Client: The target is an acyl carrier protein from Actinomycetes: MMSAQSTTRQGPPGPDPDDRTDAVTRAEAEARILGEVTELLREVIGEEYVVDMEITMATSFNQDLELESIEFVALADRLRGRYGEAVDFVGLLADMDVDQVINMRVGEVVHFIVDSLPTLAPAGSA

The starting antibody Fv, numbered sequentially along each chain, is: VH: QVQLVQSGAEVKKPGASVKVSCKASGYTFLLWLINWMRQAPGQGLEWMGWIMPVNGSTKYADKFQGRVTFTLDTSISTAYMELSRLRSDDTAVYYCARSGIFPMPLDYWGQGTLVTVSS VL: DVVMTQSPLSLPVTLGQPASISCRSSQSLLHTEGNNRLHWYLQKPGQSPQLLIYKASTRASGVPDRFSGSGSGTDFTLKISRVEAEDVGVYYCMQDITQVLTFGQGTKLEIK

Predicted complex (target, then binder):
Amino acid sequence: MMSAQSTTRQGPPGPDPDDRTDAVTRAEAEARILGEVTELLREVIGEEYVVDMEITMATSFNQDLELESIEFVALADRLRGRYGEAVDFVGLLADMDVDQVINMRVGEVVHFIVDSLPTLAPAGSA
Amino acid sequence: QVQLVQSGAEVKKPGASVKVSCKASGYTFLLWLINWMRQAPGQGLEWMGWIMPVNGSTKYADKFQGRVTFTLDTSISTAYMELSRLRSDDTAVYYCARSGIFPMPLDYWGQGTLVTVSS
Amino acid sequence: DVVMTQSPLSLPVTLGQPASISCRSSQSLLHTEGNNRLHWYLQKPGQSPQLLIYKASTRASGVPDRFSGSGSGTDFTLKISRVEAEDVGVYYCMQDITQVLTFGQGTKLEIK
Repeated sequence: MMSAQSTTRQGPPGPDPDDRTDAVTRAEAEARILGEVTELLREVIGEEYVVDMEITMATSFNQDLELESIEFVALADRLRGRYGEAVDFVGLLADMDVDQVINMRVGEVVHFIVDSLPTLAPAGSA
Repeated sequence: QVQLVQSGAEVKKPGASVKVSCKASGYTFLLWLINWMRQAPGQGLEWMGWIMPVNGSTKYADKFQGRVTFTLDTSISTAYMELSRLRSDDTAVYYCARSGIFPMPLDYWGQGTLVTVSS
Repeated sequence: DVVMTQSPLSLPVTLGQPASISCRSSQSLLHTEGNNRLHWYLQKPGQSPQLLIYKASTRASGVPDRFSGSGSGTDFTLKISRVEAEDVGVYYCMQDITQVLTFGQGTKLEIK
């Protein structure tokens, strides 16, 4: 009637289950945030300019999308409105020089948002 | 209503320094470059350099390297340009102007500050 | 530094007639991203300069459509289709291809 309650690990410990959960959760979070950033990008620069382009983590704001600083500031404002004050683009830019800002990719913004949001941070044992 | 408001006119002697302020309002100060230009009487525009407020990085035109310093007080959204070892040919109207980072068109300008250097 | 050369330096124009200003650069202003790093300004008498055209051909906000910019690489043109009295002033081209900005000498437009 009583079920066995012990679970035995085999051999050396494999990857921490929380690490695998975090990797899946992070990949899902990045995909969701990429989609949301993509929608806001289309609003900022016009649907007509990007309708035939796939926006990926590797897409360059300036070289691929021809996004300019004024449009990037508009995007940053919309992202702050969507995700709240936890998304602080001043912090993202503070460690960049001009060349790094010019060469920024969509994926760097996505990573920054995921890393900045408590609700998207890997769940602790809590 | 982006606005750049500069400090008032200055009269200086040769060998002195001058510090011109540029107070920004109506936009996110940290995310736009502040550029400095000058215009000698009857002459064209001359770029002196820029400062990136978010991190304080600067670019100075070679002609001014070693004599010009750009600084910030980000708590009051203000940029400063200090020019040292003044000579009479530094007499000019000095402008601040905002630009993007890529590209860098100068879309809003301060009203200008006349600096007169004479003995 | 990139040298910017404007012509003419003085441009008298009859009110209501077209005007054209040339700007040439000592090197290509076409960036690898595909736009030209060339901008136009007007400084009206007694005023600060104001942006007219950026990236060679894009009008700044509030600039009338009688102003147009064209060109690529090293040769650029600003055109005014019908000159008005308020267009009097000095026109400057400027480049930012190298993050070191340089201006042309200016073209003084006057009504004759």

Consultant: Every structure and binding outcome here is predicted, and none is measured.

Client: Heavy Phe102, in CDR-H3, lies against target Asn62, Leu67, Glu68, Val101 and Ile102, and shares a backbone hydrogen bond with target Ser69. Is heavy Phe102Ser predicted to be a better, worse or equivalent binder?

Consultant: A far worse one, with no reliable modelled placement on the target. In this setting, serine probably cannot replace the ring's broad packing. The start remains our template, the best design so far.

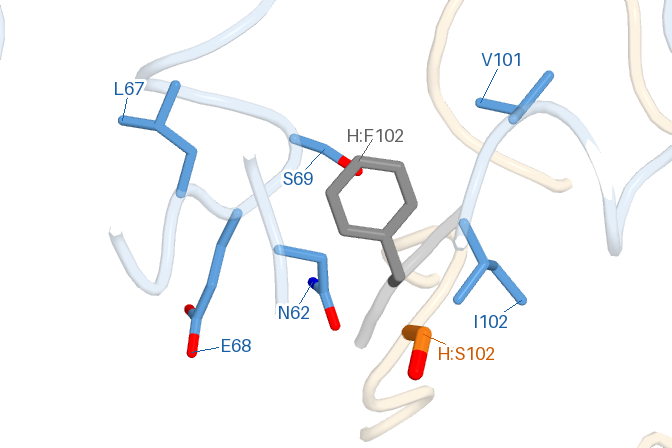
Heavy Phe102Ser, with the old side chain gray, the new one orange, and target residues including Asn62, Leu67 and Val101 blue. In every panel, a dashed line is a polar contact in that particular model; some don't hold up in repeat predictions, and the text doesn't count them.

Client: Heavy Gly100 just grazes target Ser69. Could Gly100Ile boost binding?

Consultant: No, predicted binding falls sharply, and the complex becomes uncertain. A branched side chain may crowd the loop or prevent a backbone shape that glycine allows.

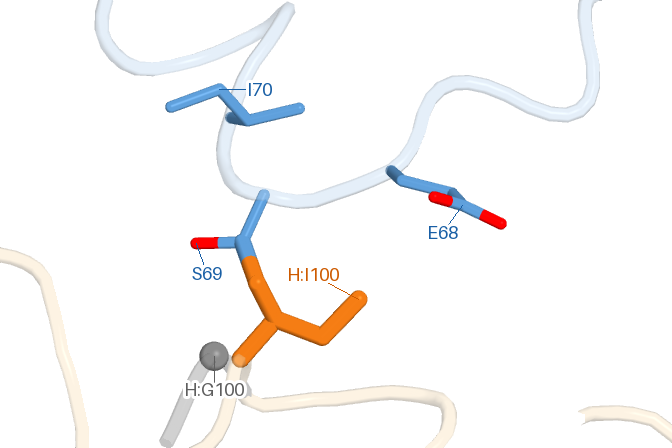
Heavy Gly100Ile beside target Glu68, Ser69 and Ile70.

Client: The next variant pairs heavy Phe102Asp, at that broadly packed ring, with light Thr32Arg, where threonine skims target Gln63. Does it bind better?

Consultant: No, it is predicted to bind far worse, without a dependable arrangement. Aspartate would put negative charge near target Glu68 and several hydrophobic side chains, a plausible penalty, though either swap could contribute.

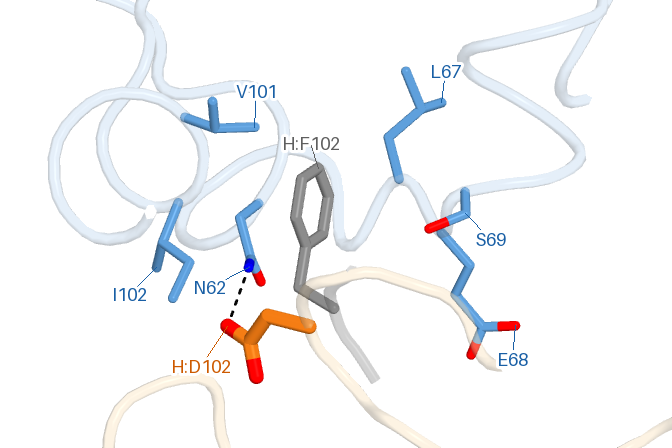
Heavy Phe102Asp with target Asn62, Leu67, Glu68, Val101 and their neighbours.

Client: Heavy Ile101 rests on target Val101, and its backbone hydrogen-bonds to target Ser69. Is heavy Ile101Gln, with Phe102Trp at the ring next door, expected to enhance or reduce affinity?

Consultant: It is expected to reduce it, and the new contacts are uncertain. Glutamine may be too polar or tryptophan too large; this pair cannot tell us which.

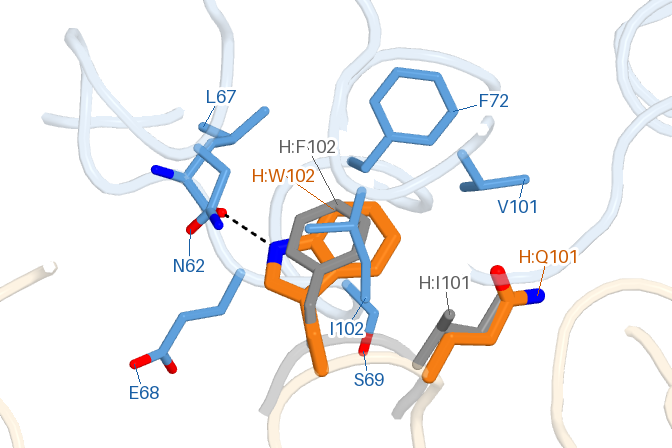
Heavy Ile101Gln and Phe102Trp among target residues including Ser69, Phe72 and Val101.

Client: Heavy Leu31 touches target Val73, while heavy Asn55 meets target Ala94 and hydrogen-bonds to the backbone of target Met96. How do you rate heavy Leu31Phe with Asn55Asp?

Consultant: As a much worse predicted binder, with no settled position. Aspartate's side chain cannot donate a hydrogen bond as asparagine's can, and phenylalanine might crowd the target helix. Neither swap can be blamed alone.

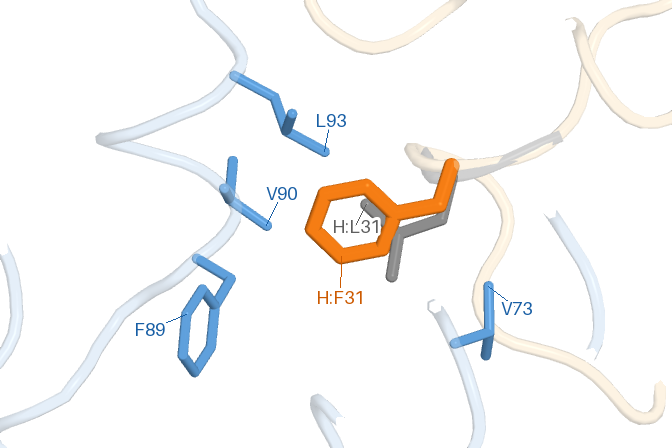
Heavy Leu31Phe laid onto the template's pose, near target Val73, Phe89, Val90 and Leu93.

Client: Heavy Met52, in CDR-H2, leans on target Val98. Could Met52Leu strengthen binding?

Consultant: No, predicted binding stays about level. Leucine only brushes that valine, suggesting that a looser hydrophobic contact is tolerated here. The template keeps methionine.

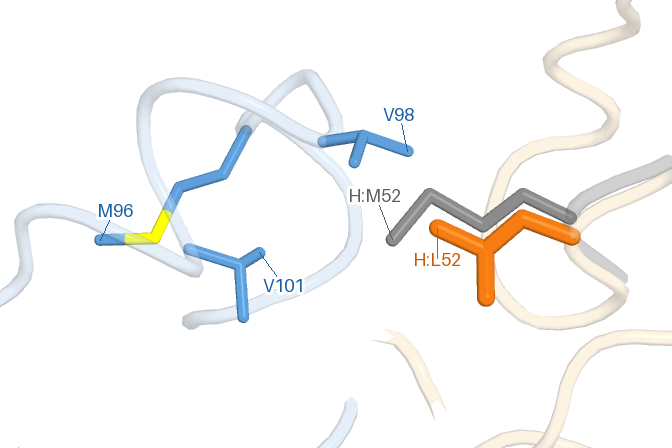
Heavy Met52Leu with target Met96, Val98 and Val101.

Client: Does the antibody bind better with heavy Phe102Gly, at the ring that meets target Leu67, Val101 and their neighbours?

Consultant: No, far worse in the predictions, which yield no trustworthy complex. Glycine removes the side chain and may also loosen the loop. Like the serine variant, it suggests this template depends on the ring's packing.

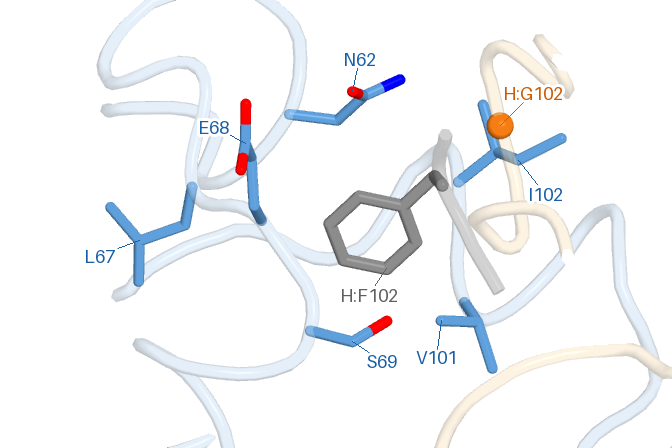
Heavy Phe102Gly amid target residues including Leu67, Glu68, Val101 and Ile102.

Client: Light Arg37, in CDR-L1, has only marginal contact with target Asn62. Should we expect Arg37Glu to raise or lower affinity?

Consultant: Expect it to lower affinity; the binding geometry also becomes doubtful. Reversing the charge may be unfavorable near the acidic target loop carrying Glu66 and Glu68.

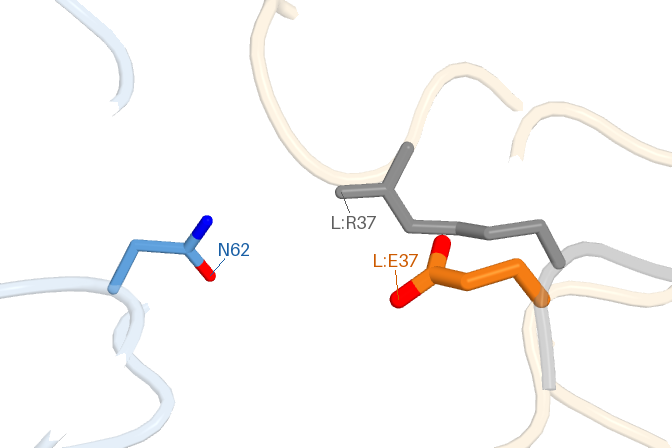
Light Arg37Glu beside target Asn62.

Client: Light His31 has no consistent contact with the target. Evaluate His31Phe: better, worse or equivalent?

Consultant: A better predicted binder. Phenylalanine settles against target Asn62 and Gln63. Nearby, light Thr32 gains a hydrogen bond to target Glu66, while light Glu33 loses its bond to target Asn62. An aromatic face can pack against flat amide groups, which may explain the gain. This variant becomes the template.

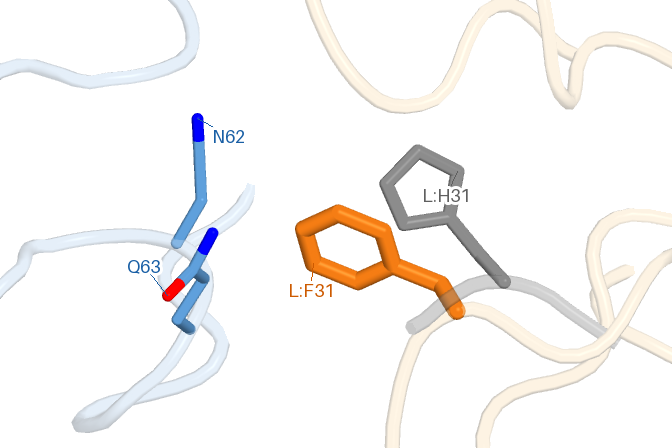
Light His31Phe with target Asn62 and Gln63.

Client: In this template, heavy Phe102 packs only against target Asn62, and light Tyr54, in the framework, grazes target Glu68. Could heavy Phe102Ser with light Tyr54Ala boost binding?

Consultant: No, modelled binding is roughly unchanged. Serine hydrogen-bonds to target Asn62 through both backbone and side chain, and touches target Ile102. The alanine makes no lasting contact, and light Thr32 loses its bond to target Glu66.

Serine may cost less than before because the ring contributes less here and polar contacts compensate, though the accompanying swap clouds the comparison. Neither swap is kept.

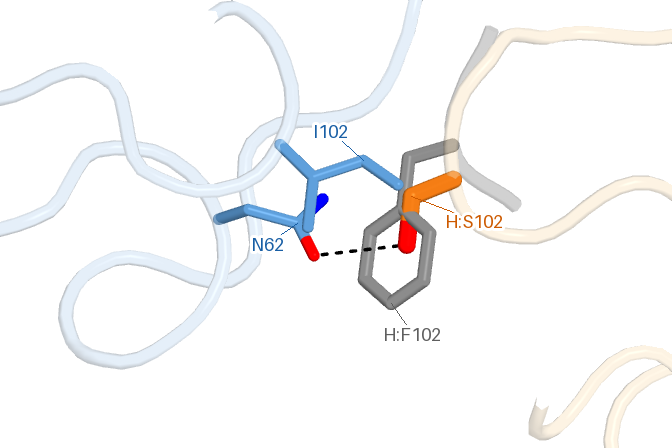
Heavy Phe102Ser with target Asn62 and Ile102.

Client: Back to heavy Asn55, which contacts target Ala94 and bonds to the backbone of target Met96. Is binding better with Asn55His?

Consultant: No, it is predicted to be far worse. Yet histidine preserves those interactions, and heavy Leu31 adds packing against target Val90. The contacts do not explain this loss.

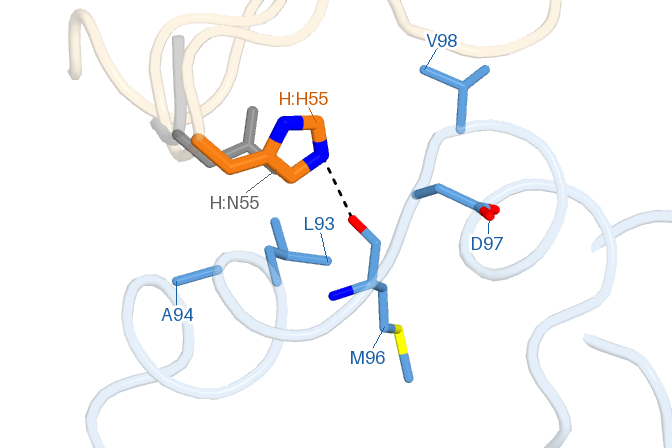
Heavy Asn55His near target Ala94, Met96 and neighbouring residues.

Client: Light Asn35 is just within reach of target Glu66. Is Asn35Gln expected to be affinity-enhancing or affinity-reducing?

Consultant: Expected to be neither. The longer amide still only skims that glutamate, so the interface probably changes little. Asparagine stays.

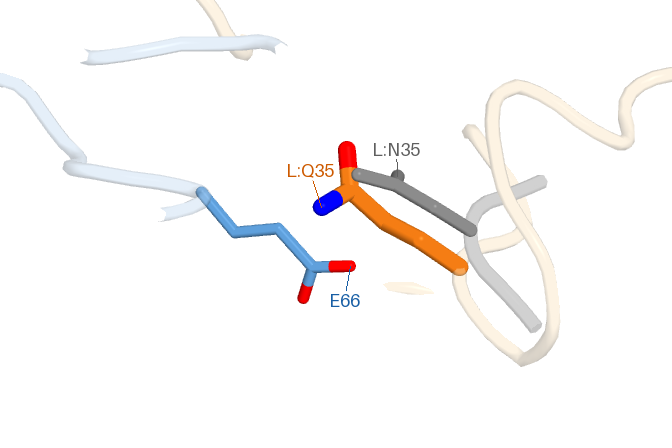
Light Asn35Gln beside target Glu66.

Client: Heavy Val54 nestles against target Val90, Leu93 and Ala94. What is your verdict on Val54Leu?

Consultant: A far worse predicted binder, with no convincing fit. Both residues are hydrophobic, so shape is the likely issue: leucine reaches farther and branches differently, perhaps overfilling the space against this helix.

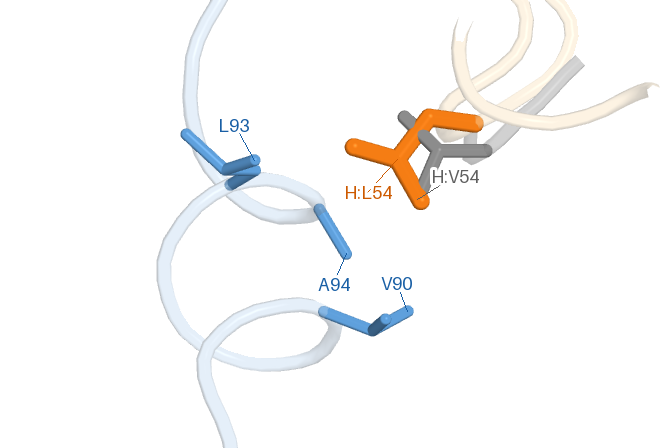
Heavy Val54Leu with target Val90, Leu93 and Ala94.

Client: Heavy Ser57 does not steadily engage the target. Could Ser57Glu improve binding?

Consultant: Yes, it is predicted to. Glutamate lies along target Asp97 and Val98 and hydrogen-bonds to the latter's backbone. Its length probably lets it reach a backbone NH that serine cannot, despite the neighbouring acid. The swap joins the template.

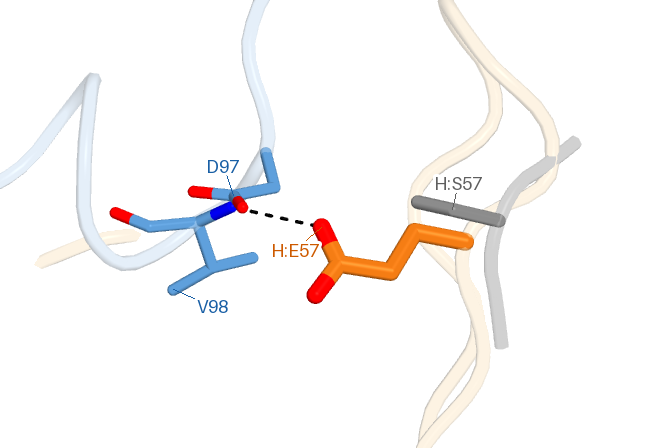
Heavy Ser57Glu beside target Asp97 and Val98.

Client: Heavy Pro105 makes no stable target contact, while light Gln99 touches target Val98 and hydrogen-bonds to target Asp99. Does the antibody bind better with heavy Pro105Asn and light Gln99Thr?

Consultant: Yes, predicted binding is better, and both swaps are kept. The asparagine also lacks steady contact, and threonine only brushes target Val98, Asp99 and Ile102. The gains appear elsewhere: heavy Ile101 reaches target Ile102, and heavy Phe102 recovers its packing against target Glu68 and its backbone bond with target Ser69. CDR-H3 may be seated better, but neither swap can take sole credit.

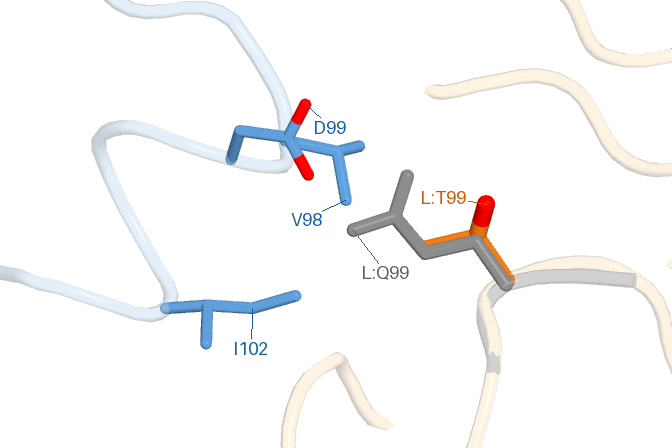
Light Gln99Thr with target Val98, Asp99 and Ile102.

Client: Which design comes out best overall?

Consultant: The one carrying light His31Phe and Gln99Thr with heavy Ser57Glu and Pro105Asn. It is predicted to bind far better than the start, with a confidently modelled interface. Its sequence is: VH: QVQLVQSGAEVKKPGASVKVSCKASGYTFLLWLINWMRQAPGQGLEWMGWIMPVNGETKYADKFQGRVTFTLDTSISTAYMELSRLRSDDTAVYYCARSGIFPMNLDYWGQGTLVTVSS VL: DVVMTQSPLSLPVTLGQPASISCRSSQSLLFTEGNNRLHWYLQKPGQSPQLLIYKASTRASGVPDRFSGSGSGTDFTLKISRVEAEDVGVYYCMQDITTVLTFGQGTKLEIK

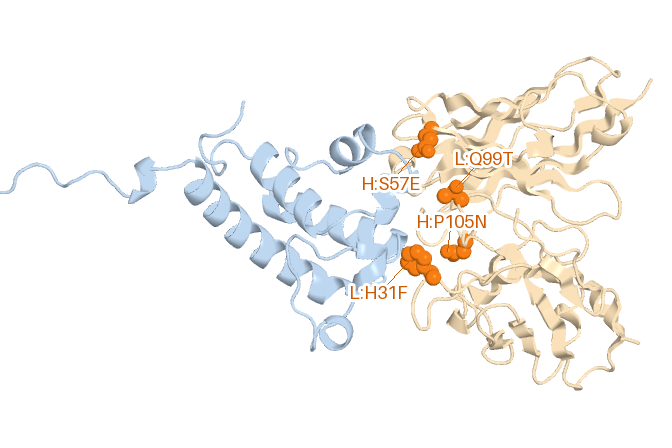
The whole final complex, with the target pale blue, the binder pale orange, and side chains that differ from the start as orange spheres.

Client: So what does this target want from a binder?

Consultant: The predictions favor hydrophobic side chains against its helices. Heavy Leu30, Leu31 and Trp32 cover target Ile70, Val73 and Val90. Compact heavy Val54 fits against target Val90, Leu93 and Ala94. Heavy Trp50 and Met52 meet target Val98, with leucine tolerated at heavy 52. In CDR-H3, aliphatic Ile101 and aromatic Phe102 pack around target Val101 while their backbones bond to target Ser69.

Around that core, they favor well-placed polar groups: asparagine at heavy 55 and glutamate at heavy 57 for the backbone of target Met96 and Val98, and light Thr32, Arg37 and Lys55 for target Asn62 and the acidic loop, including a salt bridge from light Lys55 to target Glu68. Phenylalanine suits light 31, against target Asn62 and Gln63. Heavy Asn105 and light Thr99 are supported only as a pair.

They disfavor isoleucine in place of heavy Gly100, leucine at heavy 54, histidine at heavy 55 and charge reversal at light 37, as well as shrinking heavy Phe102 where its ring is broadly packed.